Variants of a minibinder against 4a-hydroxytetrahydrobiopterin dehydratase

The target is 4a-hydroxytetrahydrobiopterin dehydratase from Rhodobacterales.

Target sequence: MSDLTSKNCAACDGWAPELTDDQIGKLKTDLDPSWEMDAQAQTLTRKFAFKGFAKAVYTANLLAFLSDKEGHHADIAFGWGYCHVTFTSHELGRLTENDFICAAKVAAAAA

Starting binder sequence: GVVAVLEQDADGNQDFTVRRGGERPLRLRMRYNPDHPEDPEEVARLQAALFARLLRRFAEEADGGSPVPFELEAESPEALAELAYRLFRALAQ

In silico complex, binder last:
């Protein structure tokens, strides 16, 4: 069902096809339900919770390296007890298919 | 080359970004939680280790493992000096 994890992020040379609301809805259904989409901000966010600071740092490090490996960098916020990962295509100011691909791969890595 | 920027606000929150050339930057934001007073020096050490690992990865990817120039920013020269010291120590290990 979820073909997103089998895809590779496309190079974004400052351009990507704009996703319609219908296309975004379909892509969102392929993600783990824990992903929160904000249509106003054009972001996808997943929130991880832990005990302590060390686990949050470890998770931030893992997600940073994963997103770098995919060539589509996340925004990562962390602190004692949490790590939040956010995808958006900053250069375009909106969601692209790459955001959904990376989000799907985070879920697979976290399992 | 590699450009890294670390900013710290008055509350001790940190924003760290790092990028290679024209690539989209990787951004990490640490938010201090005063309700869970971990040892501040242990917290700083863990953050420096994380940033040092990211800097090493980005430098290795940029020029086949050769060191590249990078920029550090902080709210004050004193904060910048402290940050650079912590990163240098982490990179030296």

All structures and binding outcomes described here are computed, and none has been measured.

1. The binder swap H36→A is predicted to bind much more weakly than the starting design, which remains the incumbent, or best design so far. H36 sits in a binder loop and rests against the target's W80. Alanine's methyl group cannot replace the broad surface of a ring, and the variant has no reliably modelled position on the target. The contact with W80 probably helps to anchor this loop.

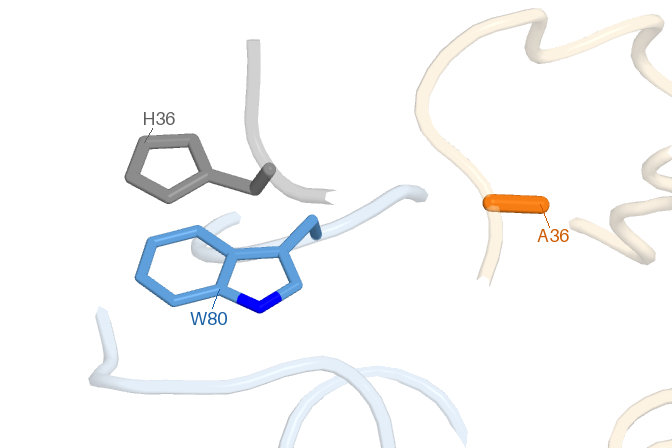
H36→A laid onto the earlier design's pose beside target W80, with the old side chain in gray, the new one in orange and the target in blue. These views use one predicted model apiece and draw its polar contacts as dashes; the text counts only contacts that most of the models share.

2. F58→A is strongly disfavored by the calculation and is dropped. In the incumbent, F58 extends from the binder's first helix to lie against target D68 and H73. With alanine there, no dependable complex emerges. Even polar residues offer surfaces for packing, and these two may need a large side chain to cover them.

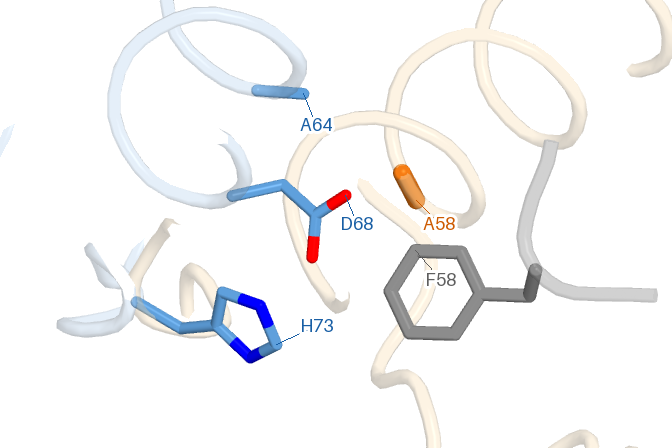
F58→A superimposed on the earlier pose, with target A64, D68 and H73.

3. With L50→Y, the design is expected to be a far weaker binder, and the incumbent stands. L50, also on the first helix, fits among target V57, N61 and F78. Tyrosine is longer, more rigid and polar at its tip, so it may overfill a space that suits leucine. The variant's placement is too uncertain to confirm a clash.

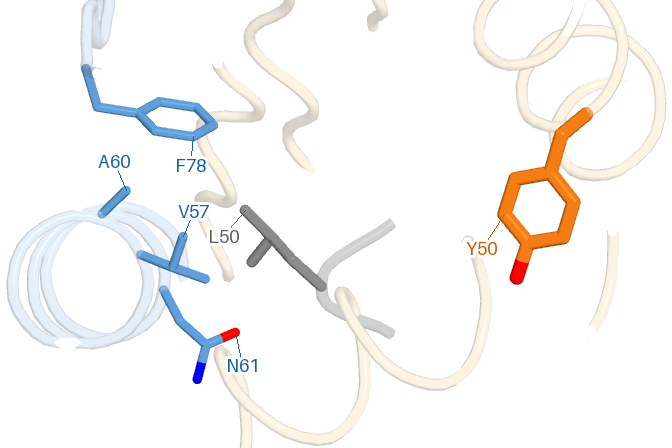
L50→Y laid onto the earlier pose among target V57, A60, N61 and F78.

4. Together, H36→Y and F58→L are predicted to be severely damaging, and neither is kept. The first puts a larger ring where histidine meets target W80, and the second puts a smaller, branched group where phenylalanine meets target D68 and H73. Both look fairly conservative, yet the calculation finds no convincing arrangement for the pair. Either swap, or both, could be responsible.

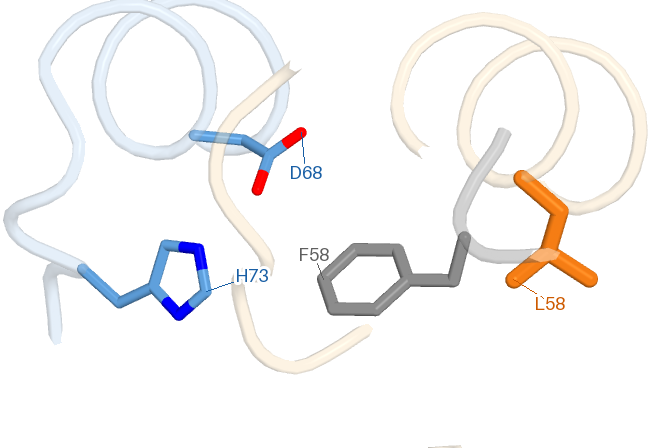
The F58→L swap overlaid on the earlier pose, next to target D68 and H73.

5. The pair R29→E and R31→E is predicted to bind much more tightly, and this variant becomes the incumbent. Both positions lie on the binder's third strand, which pairs with a target strand. The backbone hydrogen bonds persist, from position 29 to target I76 and F78 and from position 31 to F78, and E29 lies against target A77 as the arginine did. E31 adds a hydrogen bond to target Y82, while binder L54 loses its contact with target A64. A carboxylate is a good acceptor for a tyrosine hydroxyl, which may explain part of the gain. The reversal of charge could also matter, and this round does not separate the two swaps.

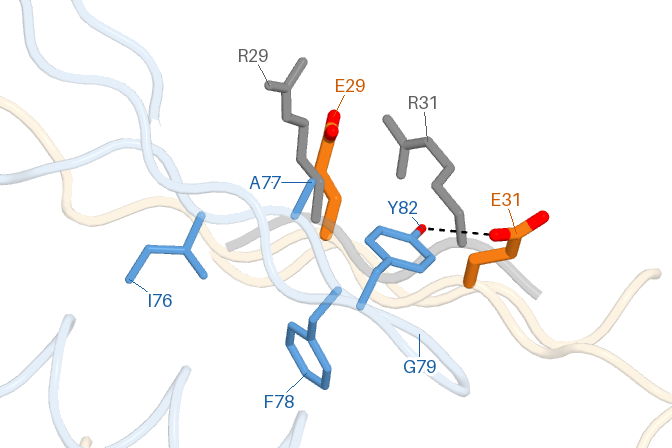
R29→E and R31→E with target I76, A77, F78, G79 and Y82.

6. H36→A, now made on the incumbent carrying both glutamates, is heavily disfavored by the calculation. As in round 1, the ring that meets target W80 is removed and the binder can no longer be placed with confidence. The gain on the strand apparently cannot make up for the loss in the loop, so histidine stays.

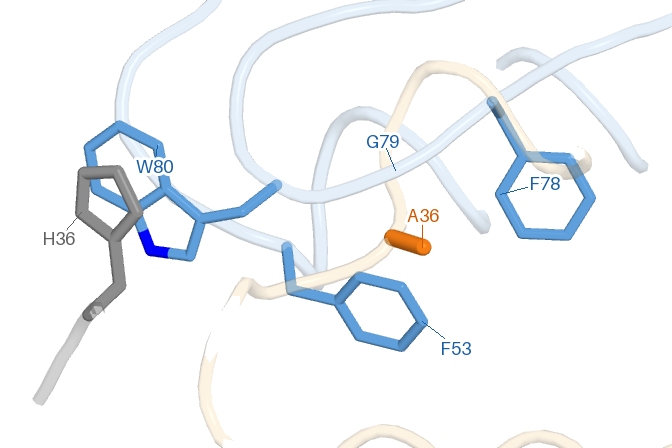
H36→A on the earlier design's pose, with target F53, F78, G79 and W80.

7. Combining R24→S with H36→A is expected to give a much weaker binder, and both are discarded. In the incumbent, the loop residue R24 hydrogen-bonds through its backbone to target H73 and leans on target H90, while H36 meets target W80. Serine may be too short to reach H90, but there is no trustworthy complex to inspect. Since H36→A alone brings a large predicted loss, the round says little about R24.

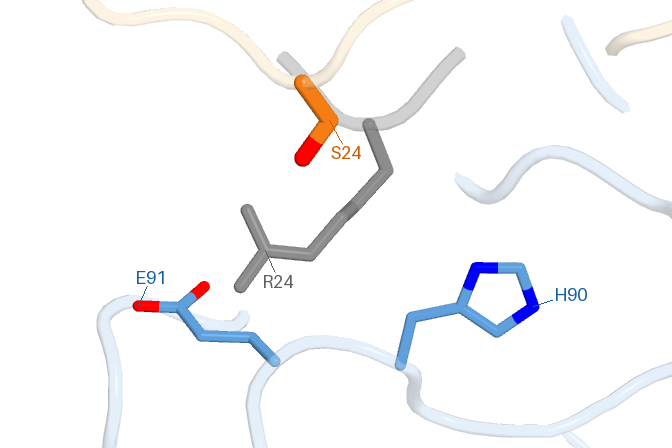
The R24→S swap laid onto the earlier pose, near target H90 and E91.

8. L28→F with M30→V is predicted to be highly damaging, leaving the incumbent in place. These side chains project from the third strand, L28 onto target I76 and F78, and M30 onto target F53 and F78. Phenylalanine might crowd the first site, and valine might fall short at the second. With both changed and the binding geometry unresolved, neither idea can be singled out.

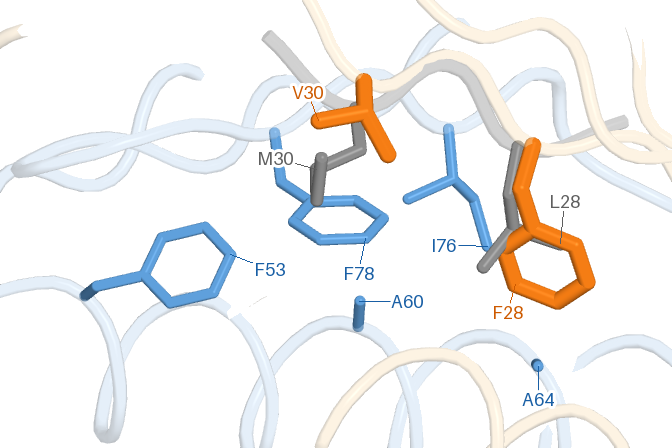
L28→F and M30→V with target F53, A60, A64, I76 and F78.

9. The R20→K variant is predicted to bind far more weakly and is set aside. R20, on the binder's second strand, forms a salt bridge with target D68. Lysine keeps the positive charge, yet yields no well-defined complex. Charge alone therefore seems insufficient: arginine's longer reach, or the several hydrogen-bond donors of its guanidinium group, may be needed to engage the aspartate.

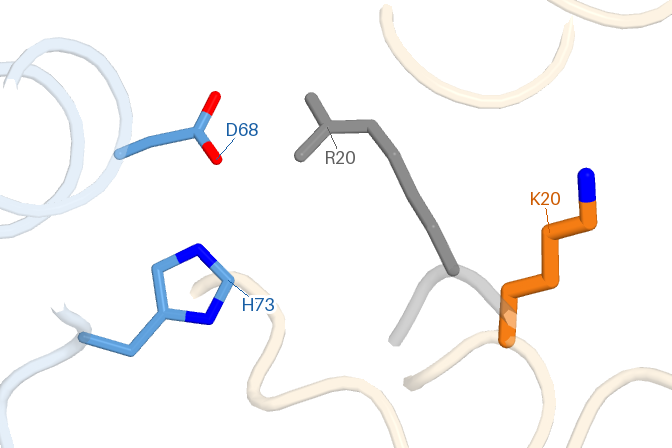
R20→K superimposed on the earlier pose, with target D68 and H73.

10. R57→N is disfavored by the calculation, so arginine is retained. From the first helix, R57 lies along target F65 and D68 and makes a salt bridge to the latter. The short, neutral asparagine only grazes these residues, and binder L54 also loses contact with F65. The cost plausibly reflects the loss of both packing and charge pairing.

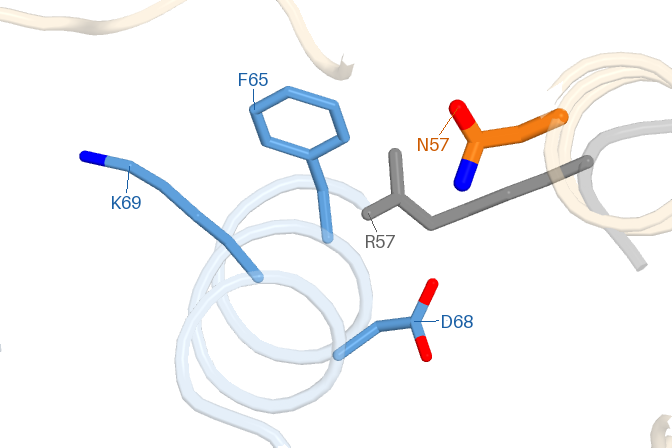
R57→N beside target F65, D68 and K69.

11. E31→T is expected to make a weaker binder, and E31 stays. Threonine preserves the backbone pairing with target F78 and a hydrogen bond to target Y82. It even adds packing against Y82, while binder L54 regains target A64. These contacts do not explain the decline, though it hints that glutamate's charge contributes something.

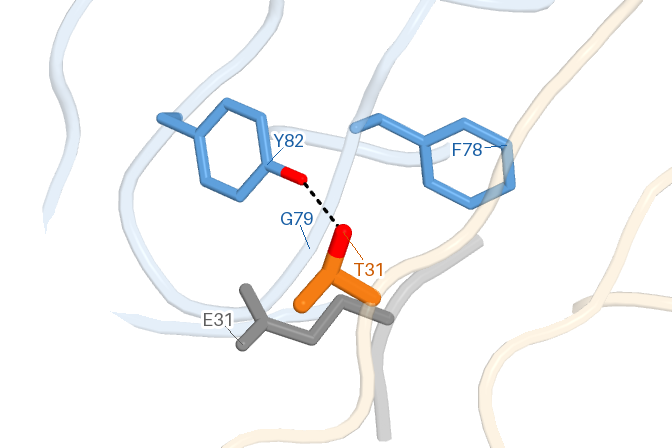
E31→T with target F78, G79 and Y82.

12. With R27→M, the design is predicted to bind more weakly, and the incumbent holds. Either residue at this third-strand position makes the same backbone pairing with target I76, so the contacts offer no explanation. One possibility is that arginine is attracted to the nearby target D75 without forming a steady salt bridge, an attraction that neutral methionine would lack.

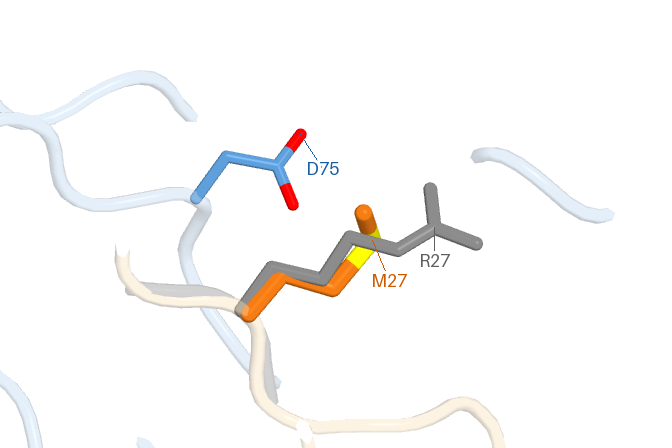
R27→M next to target D75.

13. F58→S is predicted to be very damaging and is not carried forward. The small, polar serine keeps no consistent contact with the target, where phenylalanine covers D68 and H73. The interface also shifts. Binder L28 gains target A60 and A64, and binder L54 gains target D68, but binder E38 no longer packs against target W80, and binder L46 leaves target F53 and A54. F58 may thus help to set how the whole binder sits.

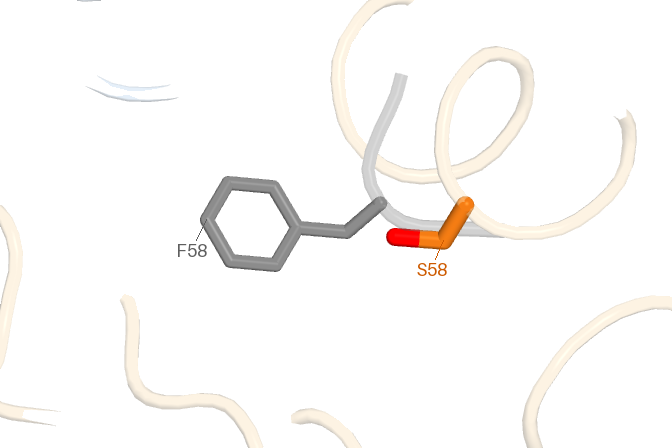
F58→S with the old binder laid onto the new pose, and no target residue close enough to be drawn.

14. The calculation strongly disfavors the combination of L26→F and H36→F, and neither is adopted. L26, on the third strand, nestles against target A64 and H73, where a phenyl ring may be too bulky. At position 36, phenylalanine still offers target W80 a ring but lacks histidine's polar nitrogens. No reliable pose results, and the loss cannot be assigned to one swap.

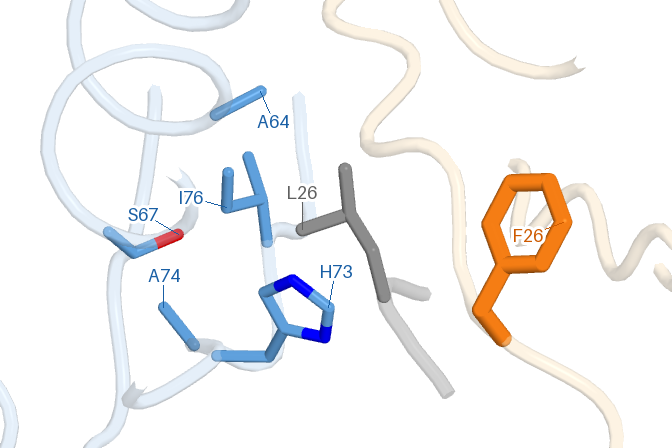
The L26→F swap on the earlier pose, among target A64, S67, H73, A74 and I76.

15. A much weaker binder is expected from F58→T, so phenylalanine remains. Threonine makes no lasting contact with target D68, H73 or any other target residue. Packing also loosens along the binder's first helix: L46 loses target A54, L50 loses target F78, and L54 loses target F65. Taken with the alanine and serine variants, this suggests that small side chains here cannot keep the helix seated.

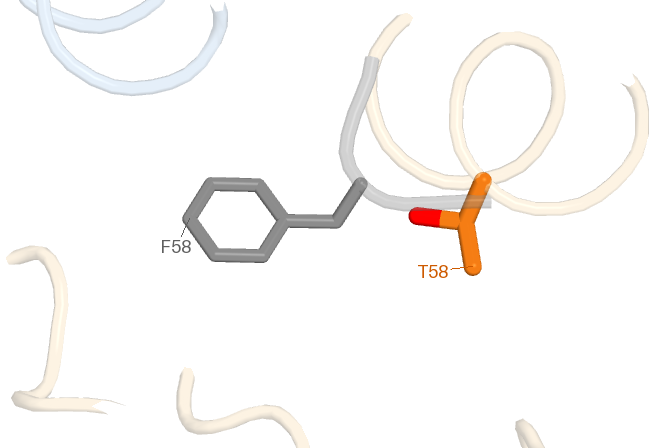
F58→T with the old binder overlaid on the new pose, and no target residue near enough to show.

16. L50→Y, this time in the presence of E29 and E31, is predicted to bind much more weakly and is rejected. Leucine's fit among target V57, N61 and F78 again gives way to an uncertain complex. The same outcome on two backgrounds supports the inference that this site has little room for tyrosine.

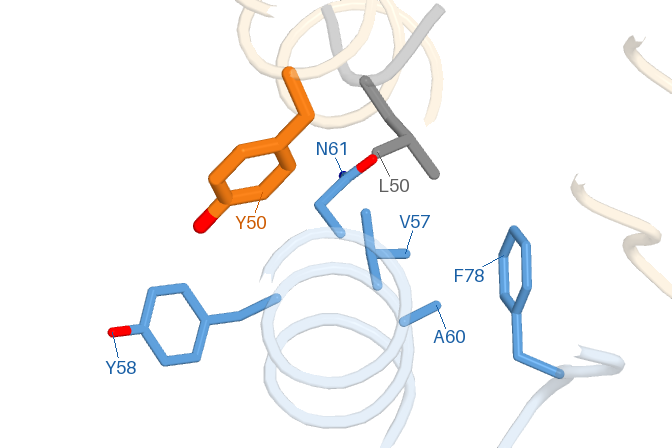
L50→Y laid onto the earlier pose, with target V57, Y58, A60, N61 and F78.

17. Q47→T is predicted to be advantageous and joins the two glutamates in a new incumbent. Q47, on the first helix, touches target F53 in the starting design but has no steady target contact after round 5. Threonine only brushes F53, while binder L54 recovers its packing against target A64. So light a touch hardly explains the gain, but the more compact side chain may let the helix settle better.

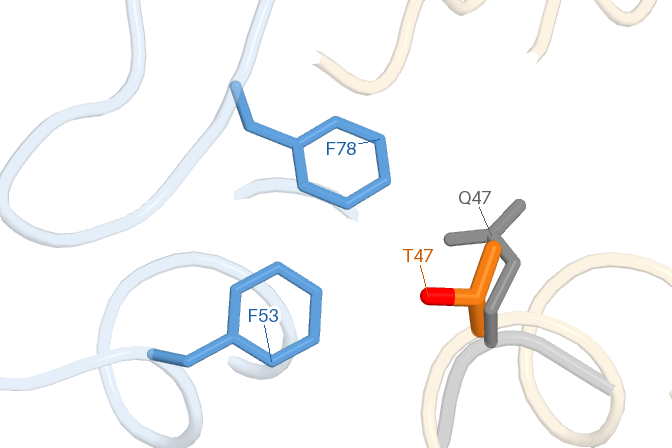
Q47→T near target F53 and F78.

18. M30→L together with F58→L is sharply disfavored by the calculation, and the incumbent is unchanged. Binder M30 lies against target F53 and F78, and binder F58 against target D68 and H73. Leucine keeps both positions hydrophobic, yet the variant cannot be confidently placed. Shape or reach presumably matters at one or both sites, but neither swap is tested alone.

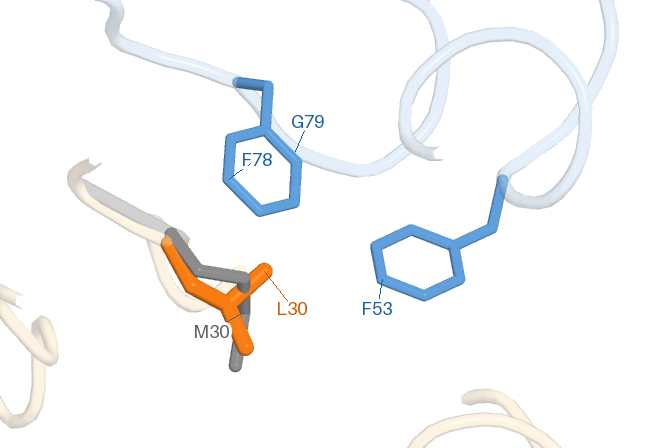
The M30→L swap with target F53, F78 and G79.

The best design of the series is the incumbent from round 17, which carries R29→E, R31→E and Q47→T. It is predicted to bind much more tightly than the start, with a confidently modelled interface.

Final binder sequence: GVVAVLEQDADGNQDFTVRRGGERPLRLEMEYNPDHPEDPEEVARLTAALFARLLRRFAEEADGGSPVPFELEAESPEALAELAYRLFRALAQ

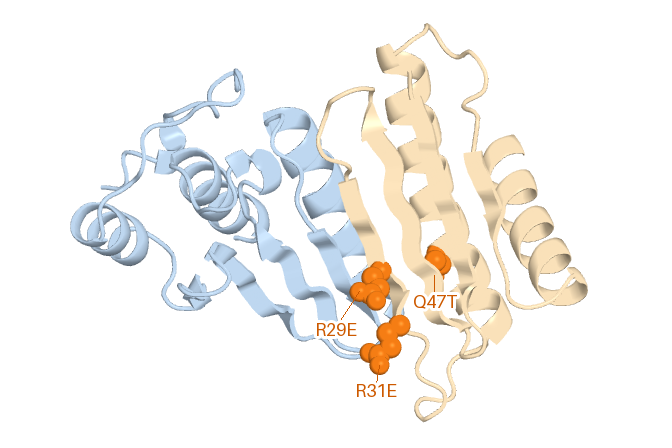
The whole final complex, with the target in pale blue, the binder in pale orange and the side chains that differ from the start as orange spheres.

Against this target, the predictions favor a binder that pairs a strand with the backbone of target I76 and F78 and covers the adjoining hydrophobic surface. On that binder strand, L26, L28 and M30 supply the nonpolar packing. Arginine is preferred to methionine at 27, and glutamates at 29 and 31 are favored as a pair, with E31 hydrogen-bonding to target Y82. In the following loop, histidine at 36 is the favored partner for target W80.

On the binder's first helix, the predictions favor a compact threonine at 47, leucine at 50 against target V57, N61 and F78, and a large phenylalanine at 58 against target D68 and H73. Target D68 is best served by arginines at binder positions 20 and 57, each forming a salt bridge.

The single swaps to avoid, by these calculations, are above all alanine at 36, small residues at 58, tyrosine at 50 and lysine at 20. Asparagine at 57, threonine at 31 and methionine at 27 carry smaller predicted costs. Phenylalanine at 26 or 28, larger rings at 36, valine or leucine at 30, leucine at 58 and serine at 24 appear only in disfavored combinations, so their individual effects remain open.